The binder covered a surface of an NAD(P)-binding domain-containing protein from Nocardia that was built mostly from loops, with nonpolar side chains in the middle and charged ones at the rim. All structures and binding effects described here were predicted by computer, and none was measured at the bench.

Target: MRVLVIGATGDVGRGVVASCLKRGWTTVAAARTESTLADLAGKHNDPLLFTVPGSLHSEASAAELADAADLASASAVVVTVSGPWQPTPVAECGWNTVTEVFDKLLRPHVNAARVLLPRLSPGATYLAIGGGMADAVFPGMAPVSMVQAAQRNLVRAWSKENRDSGVKIRELLIAAMVNGRSTRAQAEPDWLTDVEIGERVAELLTDPDSNPGPVLTFSVKDRADA

Starting binder, 92 residues: MSLMEMIEEIADNGDKMTDEEIEEKVDEFLKEVREKLREGETNPKKKRLLERELEETSRRLRRMLRSGEIDVKEIVDALFELYFALNFFKMS

The two are predicted to dock like this:
Amino acid sequence: MRVLVIGATGDVGRGVVASCLKRGWTTVAAARTESTLADLAGKHNDPLLFTVPGSLHSEASAAELADAADLASASAVVVTVSGPWQPTPVAECGWNTVTEVFDKLLRPHVNAARVLLPRLSPGATYLAIGGGMADAVFPGMAPVSMVQAAQRNLVRAWSKENRDSGVKIRELLIAAMVNGRSTRAQAEPDWLTDVEIGERVAELLTDPDSNPGPVLTFSVKDRADA
Amino acid sequence: MSLMEMIEEIADNGDKMTDEEIEEKVDEFLKEVREKLREGETNPKKKRLLERELEETSRRLRRMLRSGEIDVKEIVDALFELYFALNFFKMS
């Protein structure tokens, strides 16, 4: 297995990298910031871990990342995008605030469909990481909820369109709070750790047809020790 | 029992519960959220927002339970929203 992890230095991405390495998989960690990638590489100190600076923000960036990562040789691409959000009521969010959230969190998957998909080999998996705000709303969180719901429907539609290519389009929807690097101090026992999520990702990538739908929900009841 | 485990119990078994059993589980959940909010949140603006959301959700769910037209999915969705709200505001 050779796995490209995009967003590798984020709260979920670090756990995915760790779990891929634990399985003895060649792991290509991609993120925008070279210093955070170097820190990640230094912490693992593993000859199977490679780093590539890059993002899916634009089609040009996606093409450069695909070239640098040798995407045709990847068994899977895991994409986890996140960003900070200050709770802001809908009536206070001008349209450009909403589009900025979509640009950060949804556009990467659209760029992947246009630029990465043609470069993926038959048998490869594209796995998007989603979140439980796809099914939940709370005052001030609408743009984030909207993007997560939109991402789920993008994956569903893209998976239907892509039935015959041999590339599998999937989403792992995390229906819990994430206990990752930035959240560990506040985390509760029923938050899913980055490593637990990474282990579920690795299981799904080993057997991508084990789930009948393109979207798999992962929640507390699905933990290995549950 | 954690808040998420309470939600999942209703989601998995709610179609086999009586209206009274569902009400008891909902009341237990709402009580636990109120306890956690009192003990954990010190920012007055965040606390007021969460208390308002908790009160509005409580009222809506009790109205549904009194009507006898119980929608387990709607209950689960409402409880899940409170769970995320409570935990998300801990990080901000």

The binder's fourth helix lay across target M133, F138, M141, M177 and W191, while its first helix approached target D190 and K221. Each candidate carried mutations in the binder and was compared with the reference, the best design up to that point.

## Candidate 1: position 88

Here F to I at position 88 lowered predicted binding. The phenylalanine, in the fourth helix, had rested against target M141. With the smaller, branched isoleucine no reliable pose emerged, so the cause remained uncertain, and the starting design stayed the reference.

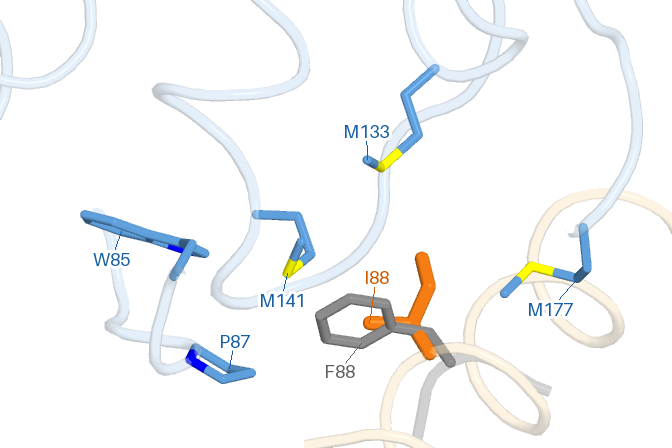
F to I at binder position 88, with the old side chain in gray, the new in orange, and target residues including M133, M141 and M177 in blue. These views use one predicted model apiece and draw its polar contacts as dashes; the text follows the consensus of the predictions, so the two can differ.

## Candidate 2: positions 3 and 83

Carrying L to F at position 3 and Y to H at position 83, the modelled complex appeared far less stable than the reference. Binder L3 had only grazed target D190, whereas Y83 had hydrogen-bonded to it and lain against target M177. Histidine may have been too short for that role, but the pose was uncertain and the two effects were inseparable. Both mutations were dropped.

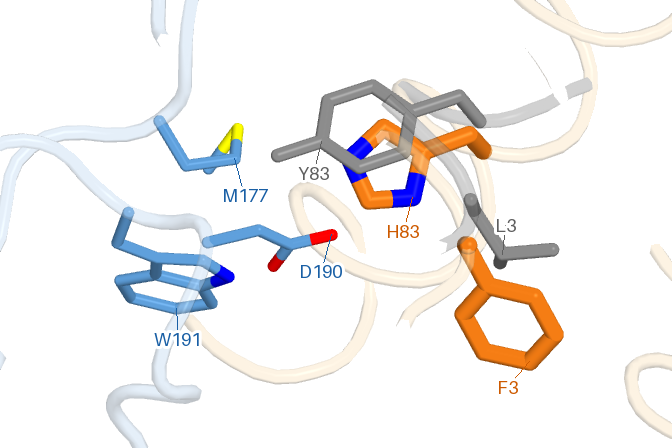
Y to H at position 83 and L to F at position 3, with target M177, D190 and W191.

## Candidate 3: position 50

The variant with L to G at position 50 was predicted to be far less able to bind, and was discarded. The leucine, in the third helix, had touched target F138. Glycine offers no side chain and tends to loosen helices, which may explain why no dependable pose was found.

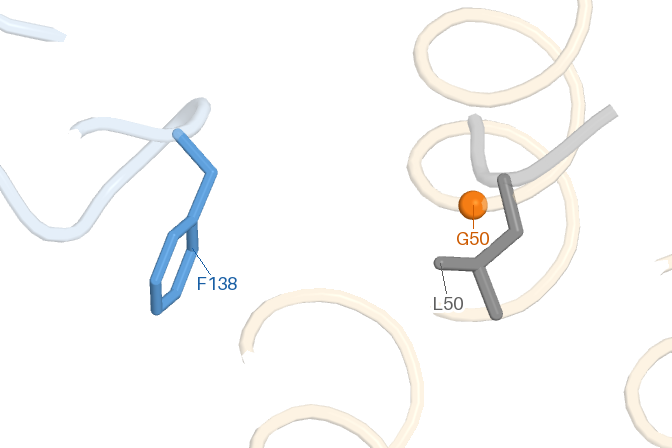
L to G at position 50, with target F138.

## Candidate 4: positions 81 and 89

When E to A at position 81 and F to Y at position 89 were applied, predicted binding went up. Alanine gave up the glutamate's hydrogen bond to the backbone of target V137, but removed a charge from nonpolar surroundings. Tyrosine kept the ring contacts with target P87 and F138 and added a hydrogen bond to the backbone of P139. Target F138 traded its third-helix partners for binder F84 and F88. The pair was carried forward.

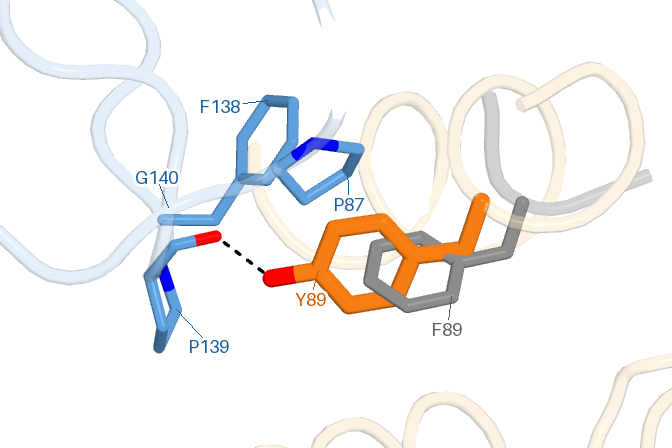
F to Y at position 89, with target P87, F138 and P139.

## Candidate 5: positions 12 and 80

Here D to S at position 12 and F to R at position 80 raised predicted binding, and both entered the reference. Serine lost the aspartate's salt bridge to target K221. Arginine lost the phenylalanine's packing on target A175 and only brushed A136. These contacts did not explain the gain.

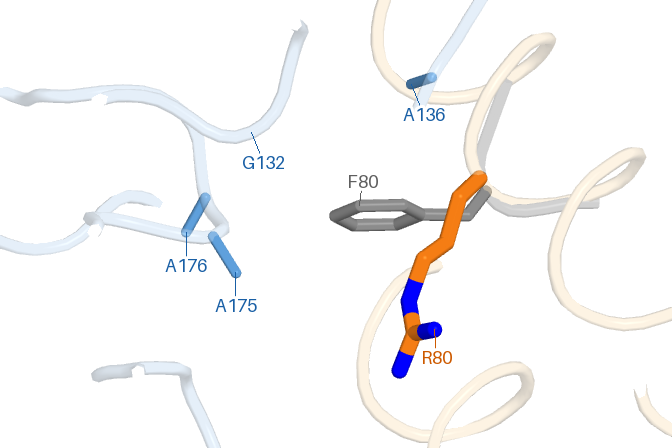
F to R at position 80, with target A136 and A175.

## Candidate 6: positions 36 and 92

With K to R at position 36 and S to R at position 92, the modelled complex appeared far less stable. Position 36 lost its faint contact with target E188, and the terminal arginine skimmed target Q86 where serine had sat against P87. Binder F88 also left target M133 and M177, possibly loosening the nonpolar center. Neither mutation was kept.

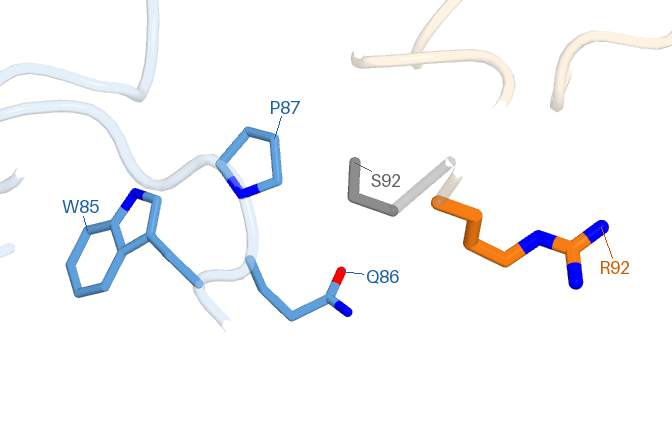
S to R at position 92, with target Q86 and P87.

## Candidate 7: position 2

S to A at position 2 was expected to leave the binder about as able to bind as before. Alanine still touched target D190 but lacked the serine's hydrogen bond, suggesting that this bond near the chain end mattered little. The reference stood.

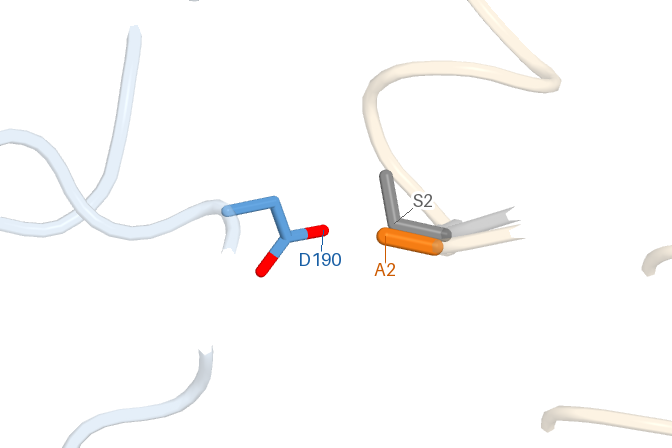
S to A at position 2, with target D190.

## Candidate 8: positions 53 and 90

When E to L at position 53 and K to E at position 90 were applied, predicted binding fell sharply. Binder E53 had leaned on target P139, and K90 had formed a salt bridge with target E188. Reversing that charge plausibly brought repulsion, though the pose was unreliable and neither mutation was tested alone. Both were set aside.

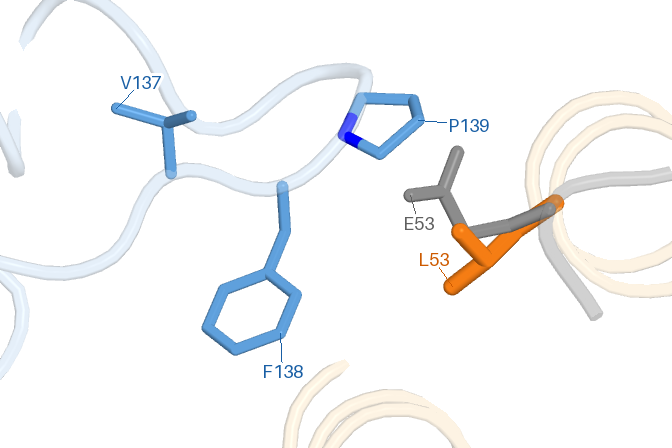
E to L at position 53, with target F138 and P139.

## Candidate 9: position 89

Here Y to F at position 89 lowered predicted binding. The ring still met target P87 and F138, and also reached M141, but the hydrogen bond to the P139 backbone vanished. This reversal suggested that the hydroxyl had contributed to candidate 4's gain, and tyrosine was retained.

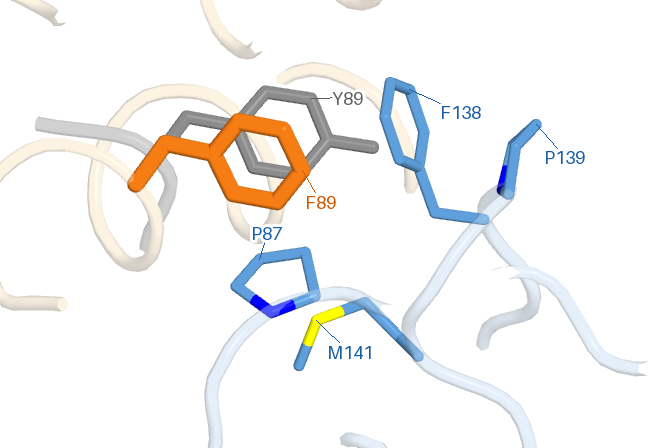
Y to F at position 89, with target P87, F138, P139 and M141.

## Candidate 10: position 4

Carrying M to A at position 4, the modelled complex appeared more stable and became the reference. Alanine lost contact with target A176 but kept the backbone hydrogen bond to D190 and the packing on D190 and V220. Binder E8 gained packing on target S219, and F84 on target M133, so the smaller residue perhaps let the helices settle better.

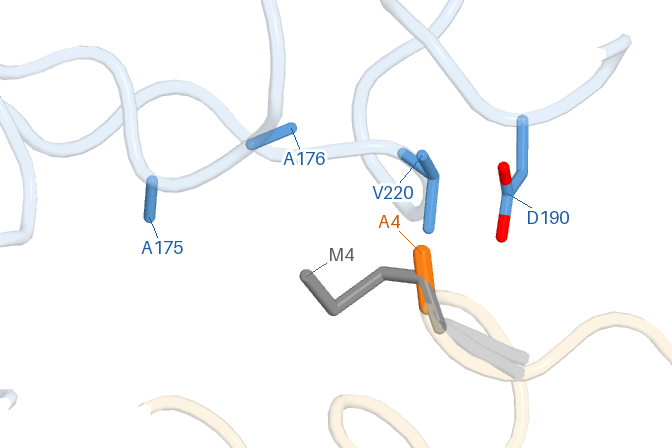
M to A at position 4, with target A176, D190 and V220.

## Candidate 11: position 87

The variant with N to V at position 87 was predicted to be less able to bind, and was not kept. Valine preserved the packing on target M177 and W191 but could not reproduce asparagine's hydrogen bond to W191. Binder Y83 switched hydrogen-bond partners and K90 lost its salt bridge, suggesting that the amide helped organize this polar edge.

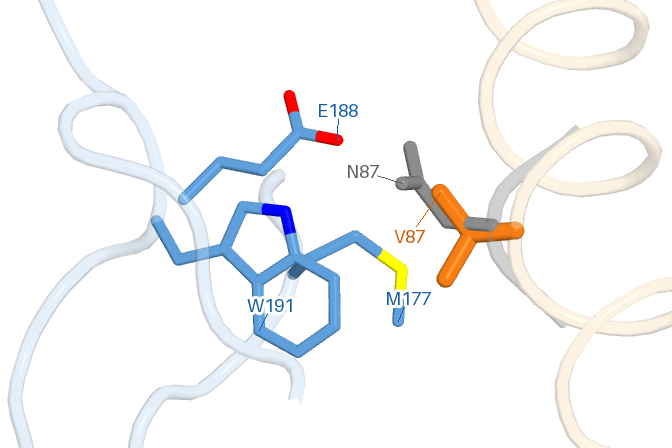
N to V at position 87, with target M177, E188 and W191.

## Candidate 12: positions 49 and 84

When L to M at position 49 and F to Y at position 84 were applied, predicted binding dropped steeply. Methionine made weaker contact with target P139 than leucine had. Tyrosine gained a hydrogen bond to the backbone of target A176 but lost touch with M133. Its hydroxyl may have fitted poorly in this enclosed site, although the pairing obscured the cause. The reference was unchanged.

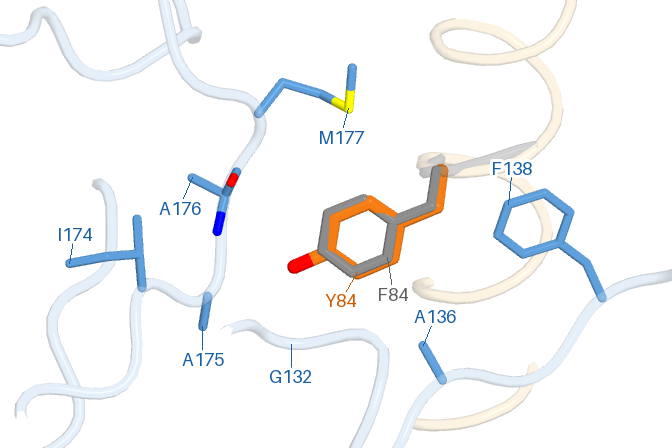
F to Y at position 84, with target G132, A136, F138, A176 and M177.

## Candidate 13: position 88

Here F to I at position 88 raised predicted binding and was adopted. Isoleucine kept the phenylalanine's contacts with target M133, F138, M141 and M177, while binder A81 gained packing on F138. The same mutation had fared worse in candidate 1, so its value apparently depended on the mutations accepted since.

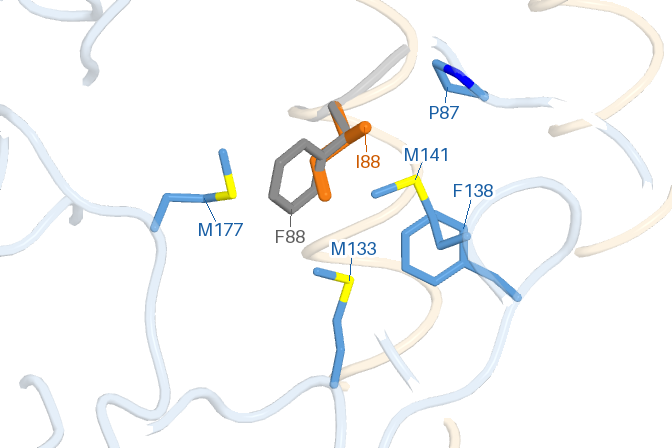
F to I at position 88, with target M133, F138, M141 and M177.

## Candidate 14: positions 3 and 81

With L to Y at position 3 and A to W at position 81, the modelled complex appeared far less stable. Tyrosine grazed target E188 instead of D190, and tryptophan kept alanine's contact with target F138 but lost A136. The binder shifted, breaking the backbone hydrogen bond from its A4 to target D190. Added bulk at either position could have displaced it, and both mutations were dropped.

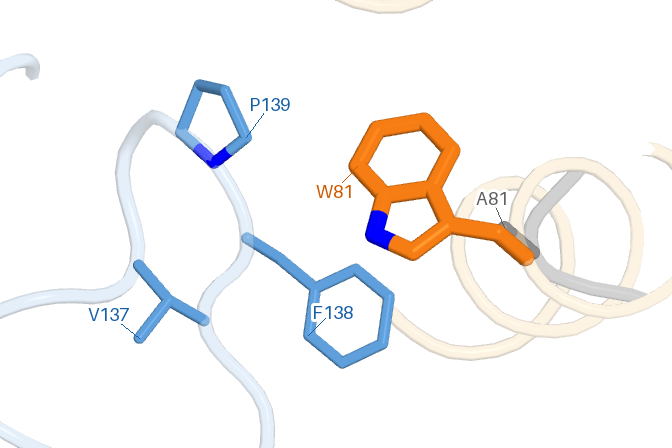
A to W at position 81, with target V137, F138 and P139 and the old binder laid onto the new pose.

## Candidate 15: positions 8 and 84

The variant with E to A at position 8 and F to L at position 84 was predicted to be far less able to bind, and was discarded. Binder E8 had hydrogen-bonded to target S219, and F84 had filled the site lined by target G132, M133, A136, F138, A176 and M177. No trustworthy pose remained, and either loss could have been responsible.

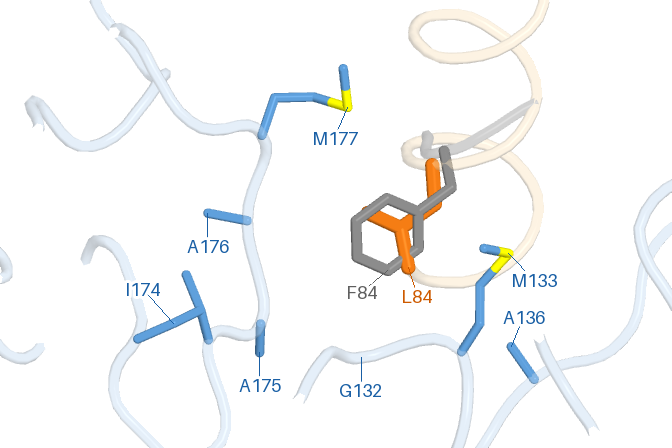
F to L at position 84, with target G132, M133, A136, A176 and M177.

## Candidate 16: position 49

When I replaced L at position 49, predicted binding stayed about level. Isoleucine touched target P139 more lightly than leucine, suggesting that this peripheral contact had some slack. The reference kept leucine.

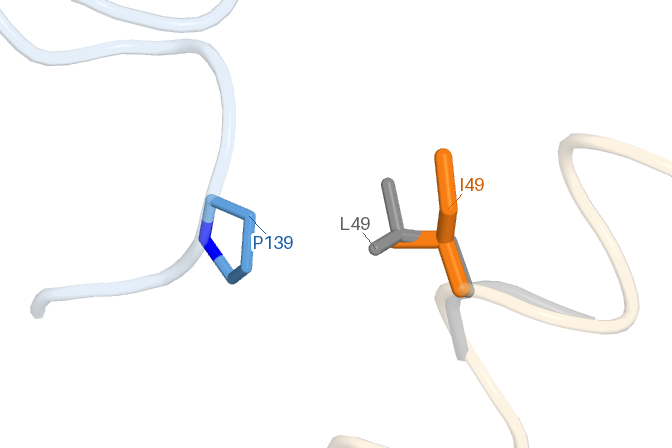
L to I at position 49, with target P139.

## Candidate 17: position 89

Here Y to F at position 89 greatly lowered predicted binding. The ring stayed on target P87 and F138, but the hydrogen bond to the P139 backbone was again lost, as were the contacts of binder L49 with target P139 and binder S92 with target P87. Tyrosine was again retained.

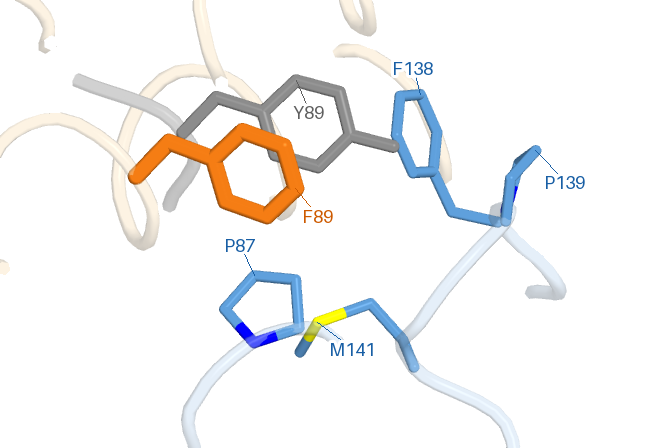
Y to F at position 89, with target P87, F138, P139 and M141.

## What the predictions favored

The best design was candidate 13, predicted to bind far better than the start and modelled with a confident interface. It differed from the start by A4, S12, R80, A81, I88 and Y89.

Final binder: MSLAEMIEEIASNGDKMTDEEIEEKVDEFLKEVREKLREGETNPKKKRLLERELEETSRRLRRMLRSGEIDVKEIVDALRALYFALNIYKMS

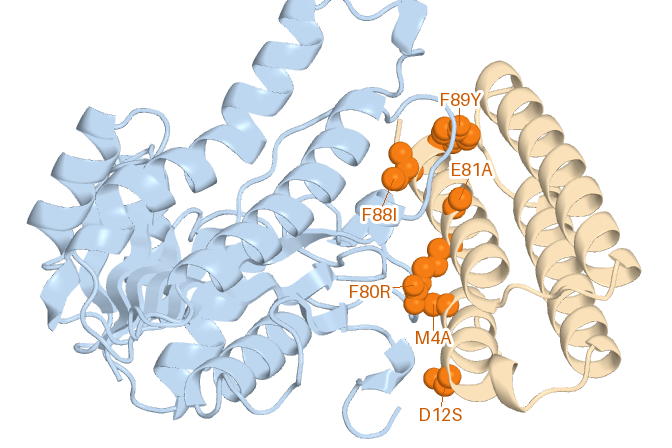
The final complex, with the target in pale blue, the binder in pale orange and the side chains that differ from the start as orange spheres.

The predictions favored a fourth helix presenting nonpolar side chains to target M133, F138, M141 and M177. Binder F84 sat at the center, with isoleucine at 88 preferred only in the later background. Around them, the clearest preferences were for hydrogen-bonding groups: tyrosine at 89 for the target P139 backbone and asparagine at 87 for target W191. On the first helix, alanine suited position 4, whose backbone bonded to target D190.

Evidence from paired mutations was weaker, but favored keeping binder F84, Y83 against target M177, K90 opposite target E188, E8 beside target S219 and a small residue at 81. Binder positions 2 and 49 tolerated conservative changes. The predictions argued against glycine at 50 and against removing the polar groups at 87 and 89, and more tentatively against bulky rings at 3 or 81, arginine at 36 or 92, and a negative charge at 90.